# Interface mutations in a nanobody designed against glycine cleavage system H protein

The starting design is a nanobody (VHH) modelled with all three CDR loops against its target, glycine cleavage system H protein. All structures and effects described here are computational predictions, and binding has not been measured.

Target sequence: MSQVLPDLLYTKEHEWVKVLSDNLVRIGITDFAQAQLGDIVFVELPQEGANVTADESIGSVESVKTVSDIFCPVNGVVKSVNKTLETSPEVANTNPYEDGWLAEVEVSVPEALKELLTAEQYQAFTDGE

Starting nanobody: EVQLLESGGGLVQPGGSLRLSCAASGFTFDLYPMSWVRQAPGKGPEWVSGIRGTGKNTYYADSVKGRFTISRDNSKNTLYLQMNSLRAEDTAVYYCARHADILSVSPDNLAYRGQGTLVTVSS

The predicted pose of the binder on its target:
Amino acid sequence: MSQVLPDLLYTKEHEWVKVLSDNLVRIGITDFAQAQLGDIVFVELPQEGANVTADESIGSVESVKTVSDIFCPVNGVVKSVNKTLETSPEVANTNPYEDGWLAEVEVSVPEALKELLTAEQYQAFTDGE
Amino acid sequence: EVQLLESGGGLVQPGGSLRLSCAASGFTFDLYPMSWVRQAPGKGPEWVSGIRGTGKNTYYADSVKGRFTISRDNSKNTLYLQMNSLRAEDTAVYYCARHADILSVSPDNLAYRGQGTLVTVSS
């Protein structure tokens, strides 16, 4: 059974979002997503300072099974990335909600966060799988 | 059980258009990426297009980019392929396919497909 943390926001593209401040968020992939991908061997992170557009790819995750695009659910600017994943991508498998974070984004329009899923909604979306 | 039922195929002249549909049932539709695959007479299967579960991210083989549009209506459990500017080489049986995993549109990740619908592009 995959873990869904109650205090995060989620997307149907299987990202989690942690609100750090009024306009700064941290993003990563959910426990459900890392389990579906299997062993992660490479993570392509966005560049710090890059503009990100909602629903466009900001990077990718390569597992032993496949390569999957990573999306950012909001418009903004990448403020930092988790460079540990460049050398230890498996942290995204073992600790997806903490040390396995991908990027921190300064959100252009914080109201966009209202459209994200609650933990309960995300749990319901993935139930039965 | 997973069921995928394609429709919309037929005979069309070069330069014409068709819209294929695929009715899906037996699984949580919007969780899974979907694809269209085609098989021309005497050839192996060719992946045509893929779409992520949300419908917001789409992928195309080079041979169809700019002419074909994949989409889905998750409220109706239906996958679509709009085919414009059809050419003779587009003649094939087109299959609706569901991926095995939730995050991959790779041709290697296909688990289920329907019976197919025949598209013939001929003068």

Numbering is sequential along each chain and follows no antibody scheme. CDR1 lies beside the target's K12, F32 and C-terminal residues F125 and E129. CDR2 faces an acidic patch of target E13, D55 and D69, next to F71. CDR3 places I102 and L103 against target H14 and the helix bearing F32, A33, Q36 and L37, and also hydrogen-bonds to the strand carrying T66 and S68.

Each trial mutates the best nanobody so far, the incumbent, and is compared with it.

## Contacts across the CDR loops

Trial 1 tests D30Y+L103M. D30 forms a salt bridge with target K12, while L103 rests against target H14, A33 and L37 and hydrogen-bonds through its backbone to S68. The pair is predicted to be neutral and is not kept. Y30 leaves K12 to lie against target F125 and bond to its backbone, M103 preserves the leucine's contacts, and binder Y32 loses a hydrogen bond to target E129. Gains and losses may cancel.

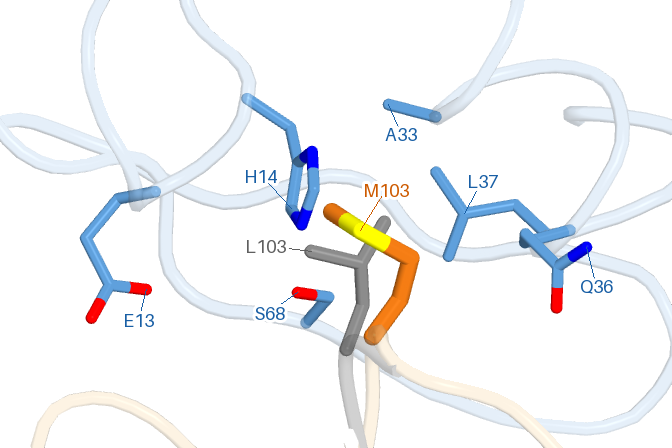
L103M near target H14, A33, L37 and S68, with the old side chain in gray, the new one in orange and target residues in blue. Only one of the repeated predictions is pictured each time, with dashes for its possible hydrogen bonds; a bond that most other predictions lack is treated as absent in the text.

In trial 2, T54R+N57I, the original T54 touches target K12 and hydrogen-bonds to E13, and N57 touches target F71 and bonds to the D55 backbone. The combination is predicted to be deleterious and is discarded. R54 gains a salt bridge to target D55, but binder K56 loses its own, and I57 meets target E13 and F71 without hydrogen bonding. A disturbed polar network is a plausible cause, though neither mutation can be singled out.

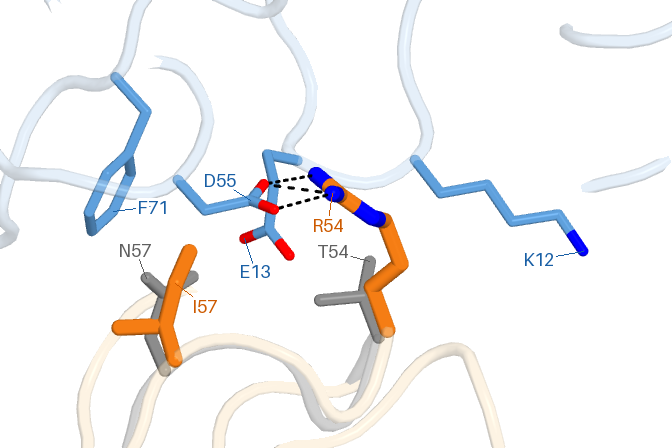
T54R+N57I with target K12, E13, D55 and F71.

Trial 3 makes L103M alone, at the leucine facing target H14, A33 and L37. It is predicted to be beneficial and gives a new incumbent. M103 retains those partners and the backbone bond to target S68. In CDR2, R52 trades its bond to target S68 for contact with F71, and T54 adds a backbone bond to target E13. The flexible, unbranched methionine may fit this largely nonpolar pocket more comfortably.

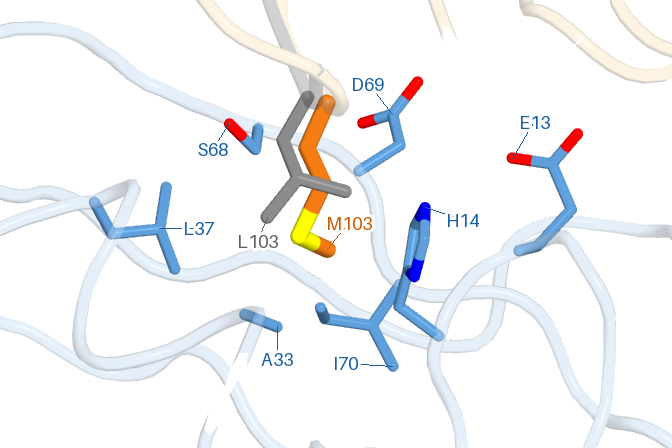
L103M among target H14, A33, L37 and S68.

Trial 4, L31Y+Y59L, replaces a leucine now touching target F125 and E129 and a tyrosine hydrogen-bonded to target D69. This pair is predicted to be strongly deleterious and is dropped. No reliable binding arrangement emerges, so contacts cannot explain the result or divide it between the mutations.

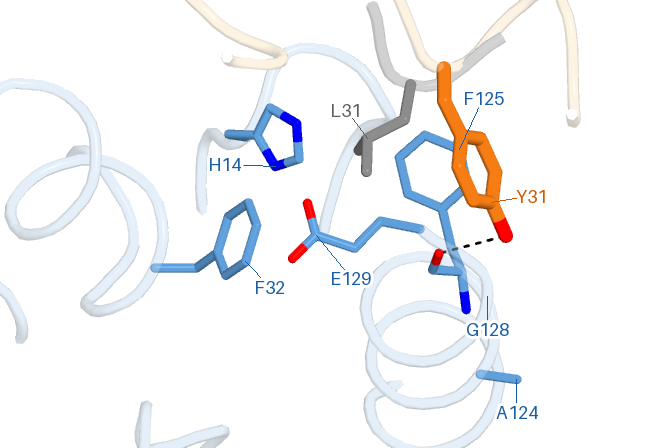
L31Y with target F32, F125 and E129.

Y59F, in trial 5, removes only the hydroxyl of the tyrosine that bonds to target D69. The change is predicted to be strongly deleterious, and Y59 stays. F59 makes no persistent target contact, and binder R52 and T54 lose backbone-mediated bonds with target D69 and E13, respectively. The ring alone appears insufficient, and the hydroxyl probably helps anchor CDR2.

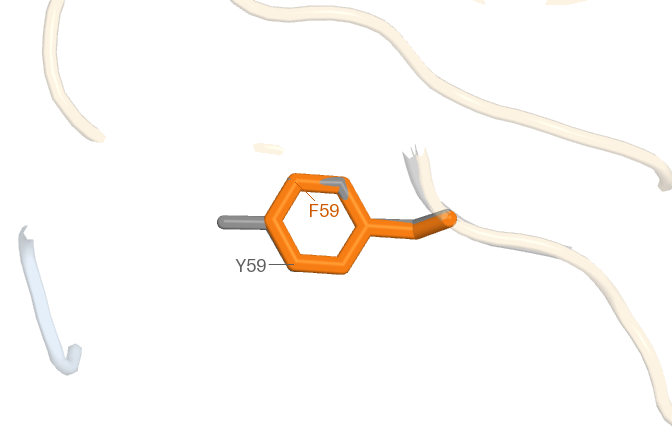
Y59F, with the old binder superimposed on the new pose and no target residue near enough to draw.

## CDR3 and its neighboring loops

Trial 6 combines N57H+I102V. N57 contacts target F71 and the D55 backbone, and I102 sits against target H14, F32 and Q36. Together they are predicted to be beneficial, and both enter the incumbent. H57 lies against target D55 and F71, while the smaller V102 keeps the isoleucine's partners. Binder D101 exchanges its salt bridge with target K65 for contact with Q36. The histidine ring may cover its patch better, but this trial does not separate the contributions.

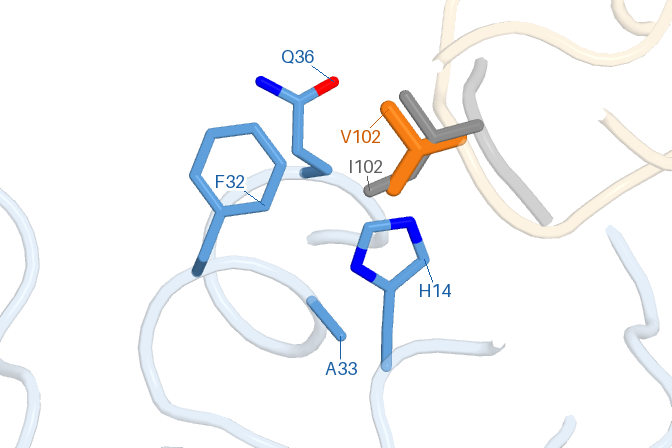
I102V beside target H14, F32, A33 and Q36.

Trial 7 introduces N109S at a residue that only grazes target T66. The mutation is predicted to be neutral and is not adopted. Serine remains just as peripheral, which probably explains the indifference, although binder S104 and S106 gain contacts with target S68 and T66, respectively.

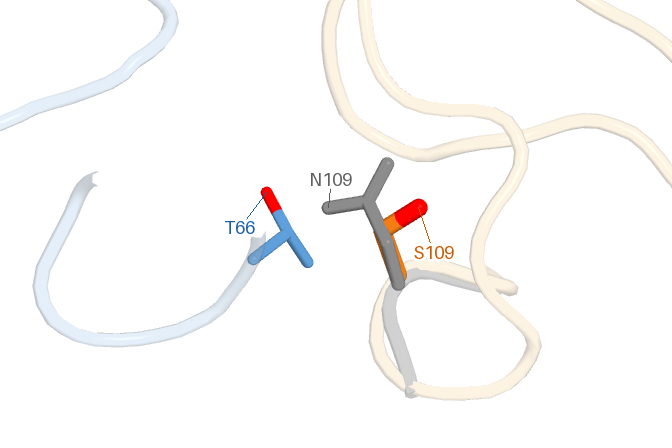
N109S near target T66.

In trial 8, L31E+D101Y alters the leucine lying against target F32, F125 and E129 and the aspartate beside target Q36. The variant is predicted to be strongly deleterious and is rejected. It cannot be placed on the target with confidence. Charge in a partly aromatic patch and bulk at position 101 are both possible causes, but there are no dependable contacts to check.

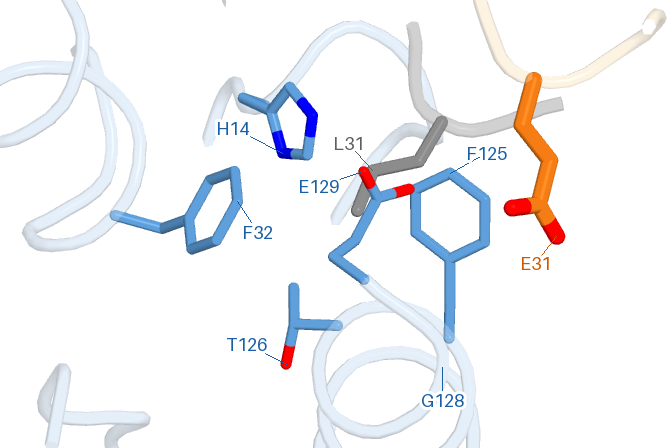
L31E with target F32, F125, T126 and E129.

## CDR1 and the target's C terminus

Trial 9 applies D30Y by itself, replacing the salt-bridge partner of target K12. Here the mutation is predicted to be beneficial, and it is carried forward. Y30 leans on target F125 and hydrogen-bonds to its backbone. Binder T28 loses its hold on target E129, while R52, V102 and M103 gain contacts with target S68, Q36 and H14, respectively. A ring that buries surface and donates a hydrogen bond may be worth more than the charge pair. D30Y was also part of the neutral pair in trial 1, so its benefit may depend on the surrounding sequence, which now includes H57 and V102.

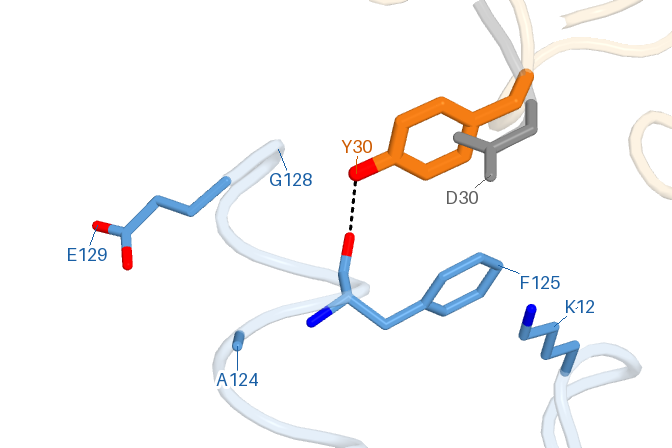
D30Y with target K12, A124, F125 and E129.

Trial 10 is T28V+Y59M. T28 scarcely reaches target G128, whereas Y59 hydrogen-bonds to target D69. The pair is predicted to be deleterious, leaving the incumbent unchanged. V28 settles against G128, but M59 finds no lasting partner. Given trial 5, the missing bond to D69 is the likelier cause.

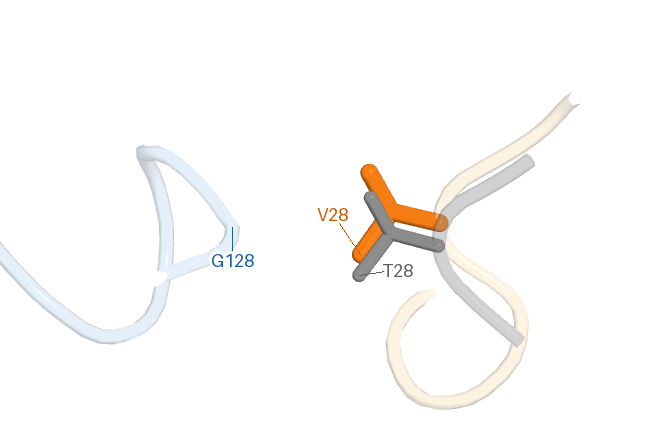
T28V beside target G128.

## The acidic patch and the CDR3 pocket

In trial 11, K56R replaces a lysine that touches target D55 and forms a salt bridge with it. The exchange is predicted to be neutral, so lysine remains. R56 keeps the bridge, and binder H57 gains a hydrogen bond to the same aspartate. Either positive side chain seems adequate.

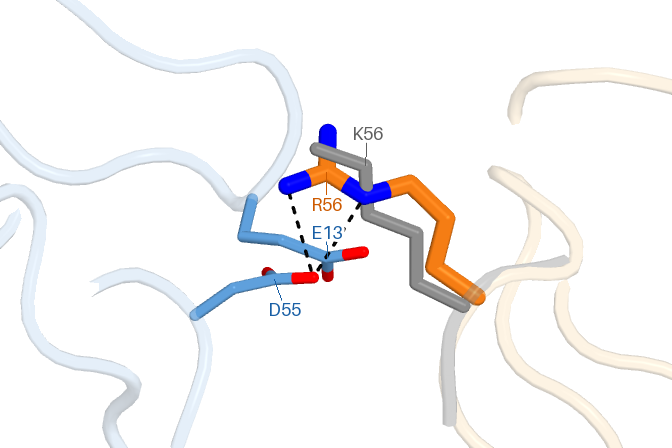
K56R with target E13 and D55.

Trial 12, H57N, restores the starting residue where histidine now contacts target E13, D55 and F71. The reversion is predicted to be deleterious and is not kept. N57 recovers its bond to the D55 backbone and still meets F71, but lacks the ring's close fit against E13 and D55. This isolates a contribution from H57 and suggests that broad coverage outweighs that hydrogen bond.

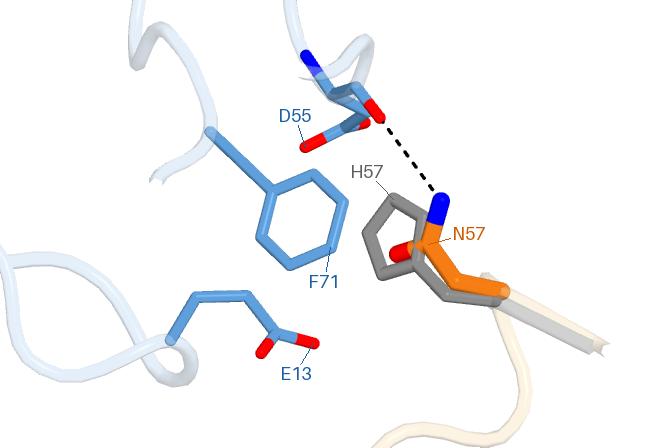
H57N beside target E13, D55 and F71.

Trial 13 makes D101W at the aspartate resting against target Q36. It is predicted to be strongly deleterious and is discarded. W101 spreads over target A33, Q36, L37, T66 and S68, but the nanobody moves. V102 loses target F32 and its backbone bond to Q36, and K56 fits less closely against target D55. The indole apparently wins its contacts by displacing a better arrangement.

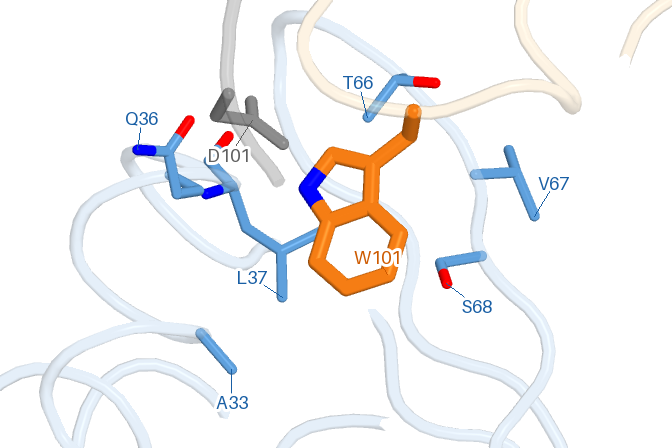
D101W among target A33, Q36, L37, T66 and S68, with the old binder superimposed on the new pose.

Trial 14 pairs H57N+M103F. H57 spans target E13, D55 and F71, and M103 occupies the pocket of target H14, A33 and L37. The combination is predicted to be strongly deleterious and is rejected. No trustworthy pose is obtained. Because H57N alone costs less, F103 probably adds to the penalty, perhaps because a rigid ring cannot fit where leucine and methionine do.

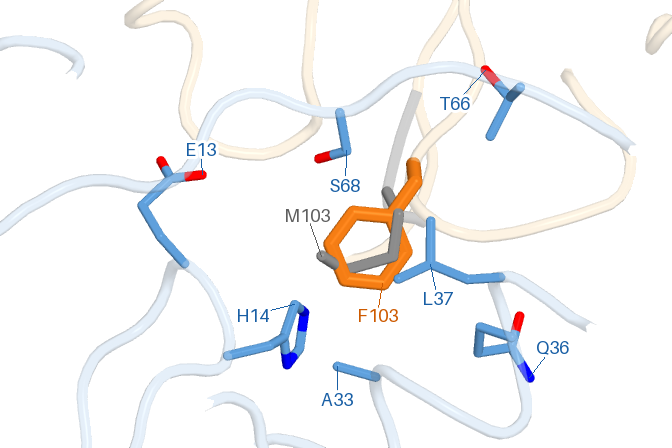
M103F with target H14, A33, Q36, L37 and S68.

With H57T, trial 15 puts a short, branched side chain in place of the ring touching target E13, D55 and F71. The mutation is predicted to be deleterious, and histidine stays. T57 reaches only F71, and binder K56 loosens against target D55. Threonine is probably too small to span the patch.

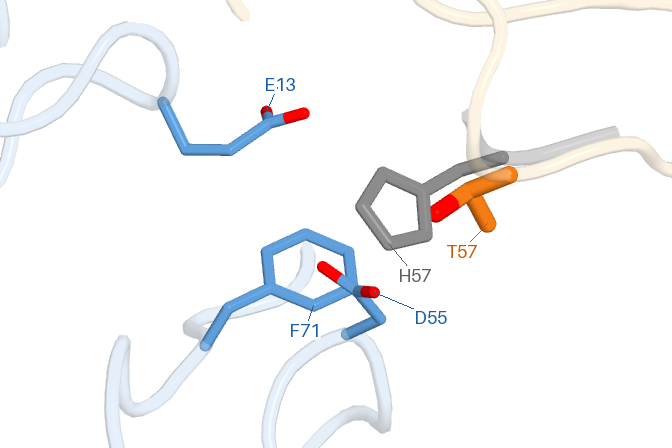
H57T near target E13, D55 and F71.

Trial 16, N109G, removes a side chain in marginal contact with target T66. It is predicted to be neutral and is not carried forward. G109 also only brushes T66, and contacts of binder R52, V102 and M103 rearrange without evident net effect. As with serine, the side chain here seems to matter little.

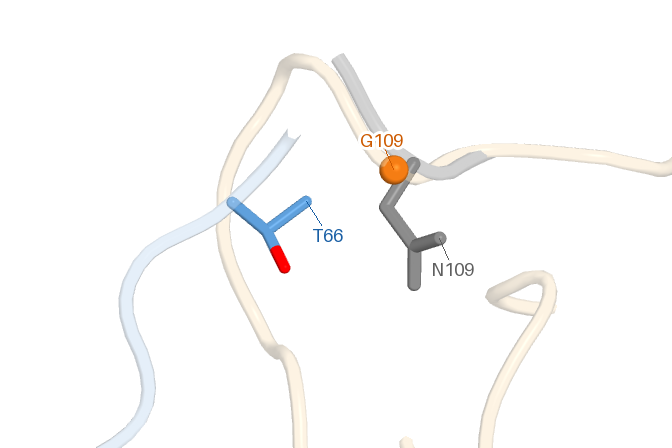
N109G beside target T66.

Trial 17 tests H57I, again at the histidine against target E13, D55 and F71. Isoleucine is predicted to be deleterious and is not adopted. I57 keeps E13 and F71 but not D55, and binder K56 loses its salt bridge to that aspartate. A purely nonpolar side chain appears to suit this acidic surface less well than a polar ring.

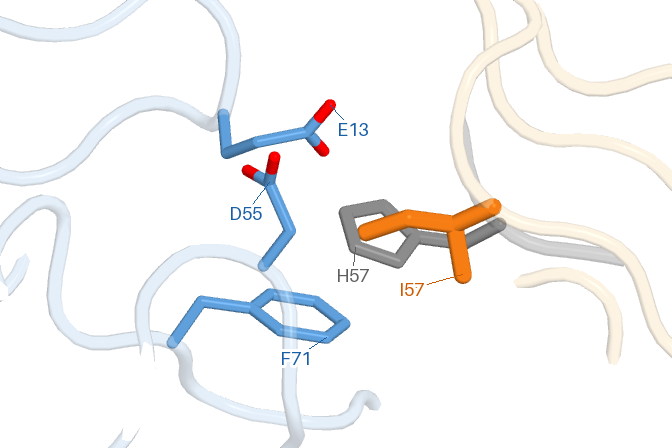
H57I with target E13, D55 and F71.

In trial 18, H57F+Y59I replaces both the histidine covering target E13, D55 and F71 and the tyrosine bonded to target D69. The pair is predicted to be strongly deleterious, and the incumbent stands. F57 touches only F71, and I59 has no stable target contact. Both losses echo earlier trials, though their shares cannot be separated.

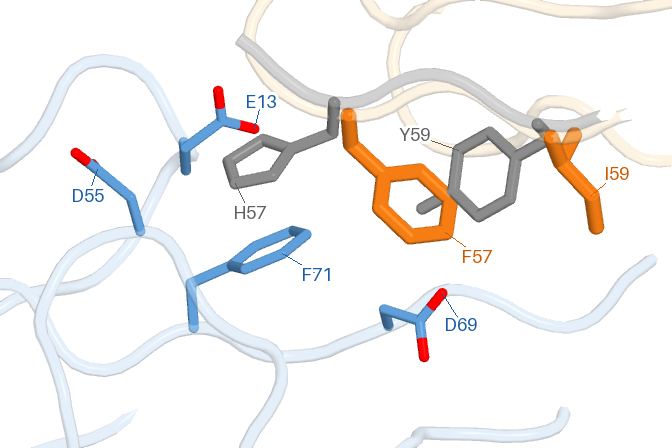
H57F+Y59I with target E13, D55, D69 and F71.

## The interface as a whole

The best design is the incumbent from trial 9, carrying D30Y+N57H+I102V+L103M. Relative to the start, this set is predicted to be strongly beneficial, and its interface is modelled with confidence.

Final nanobody: EVQLLESGGGLVQPGGSLRLSCAASGFTFYLYPMSWVRQAPGKGPEWVSGIRGTGKHTYYADSVKGRFTISRDNSKNTLYLQMNSLRAEDTAVYYCARHADVMSVSPDNLAYRGQGTLVTVSS

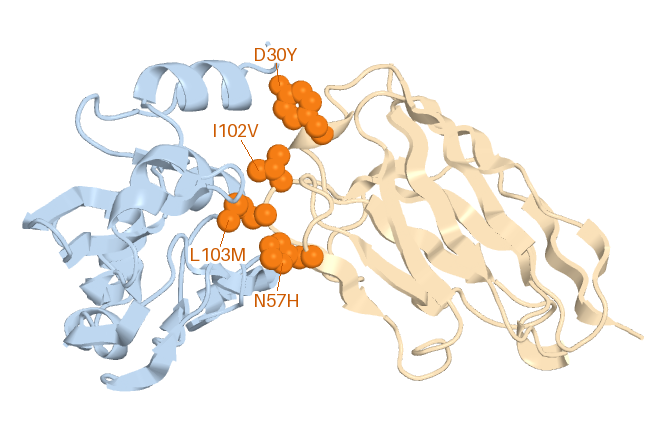
The whole final complex, with the target in pale blue, the binder in pale orange and side chains that differ from the start as orange spheres.

At the target's acidic patch, the predictions favor a polar, positively charged CDR2. Y59 supplies a hydroxyl to target D69, H57 lays a polar ring across target E13, D55 and F71, and lysine or arginine at position 56 pairs with target D55. R52 and T54 engage target E13, though neither is varied alone.

In CDR3, they favor flexible methionine at position 103 against target H14, A33 and L37, next to an aliphatic residue at 102, where valine's own contribution is unresolved. S104 hydrogen-bonds to the adjoining target strand. In CDR1, they favor Y30 against target F125 in the final background, with L31 retained beside it. Position 109 tolerates serine or glycine without gain.

The predictions disfavor losing the Y59 hydroxyl, placing smaller or purely nonpolar residues at 57, and putting tryptophan at 101. Paired mutations also caution against phenylalanine at 103, tyrosine at 101, and glutamate or tyrosine at 31. Added contacts appear useful only when the loops keep their existing fit to the target.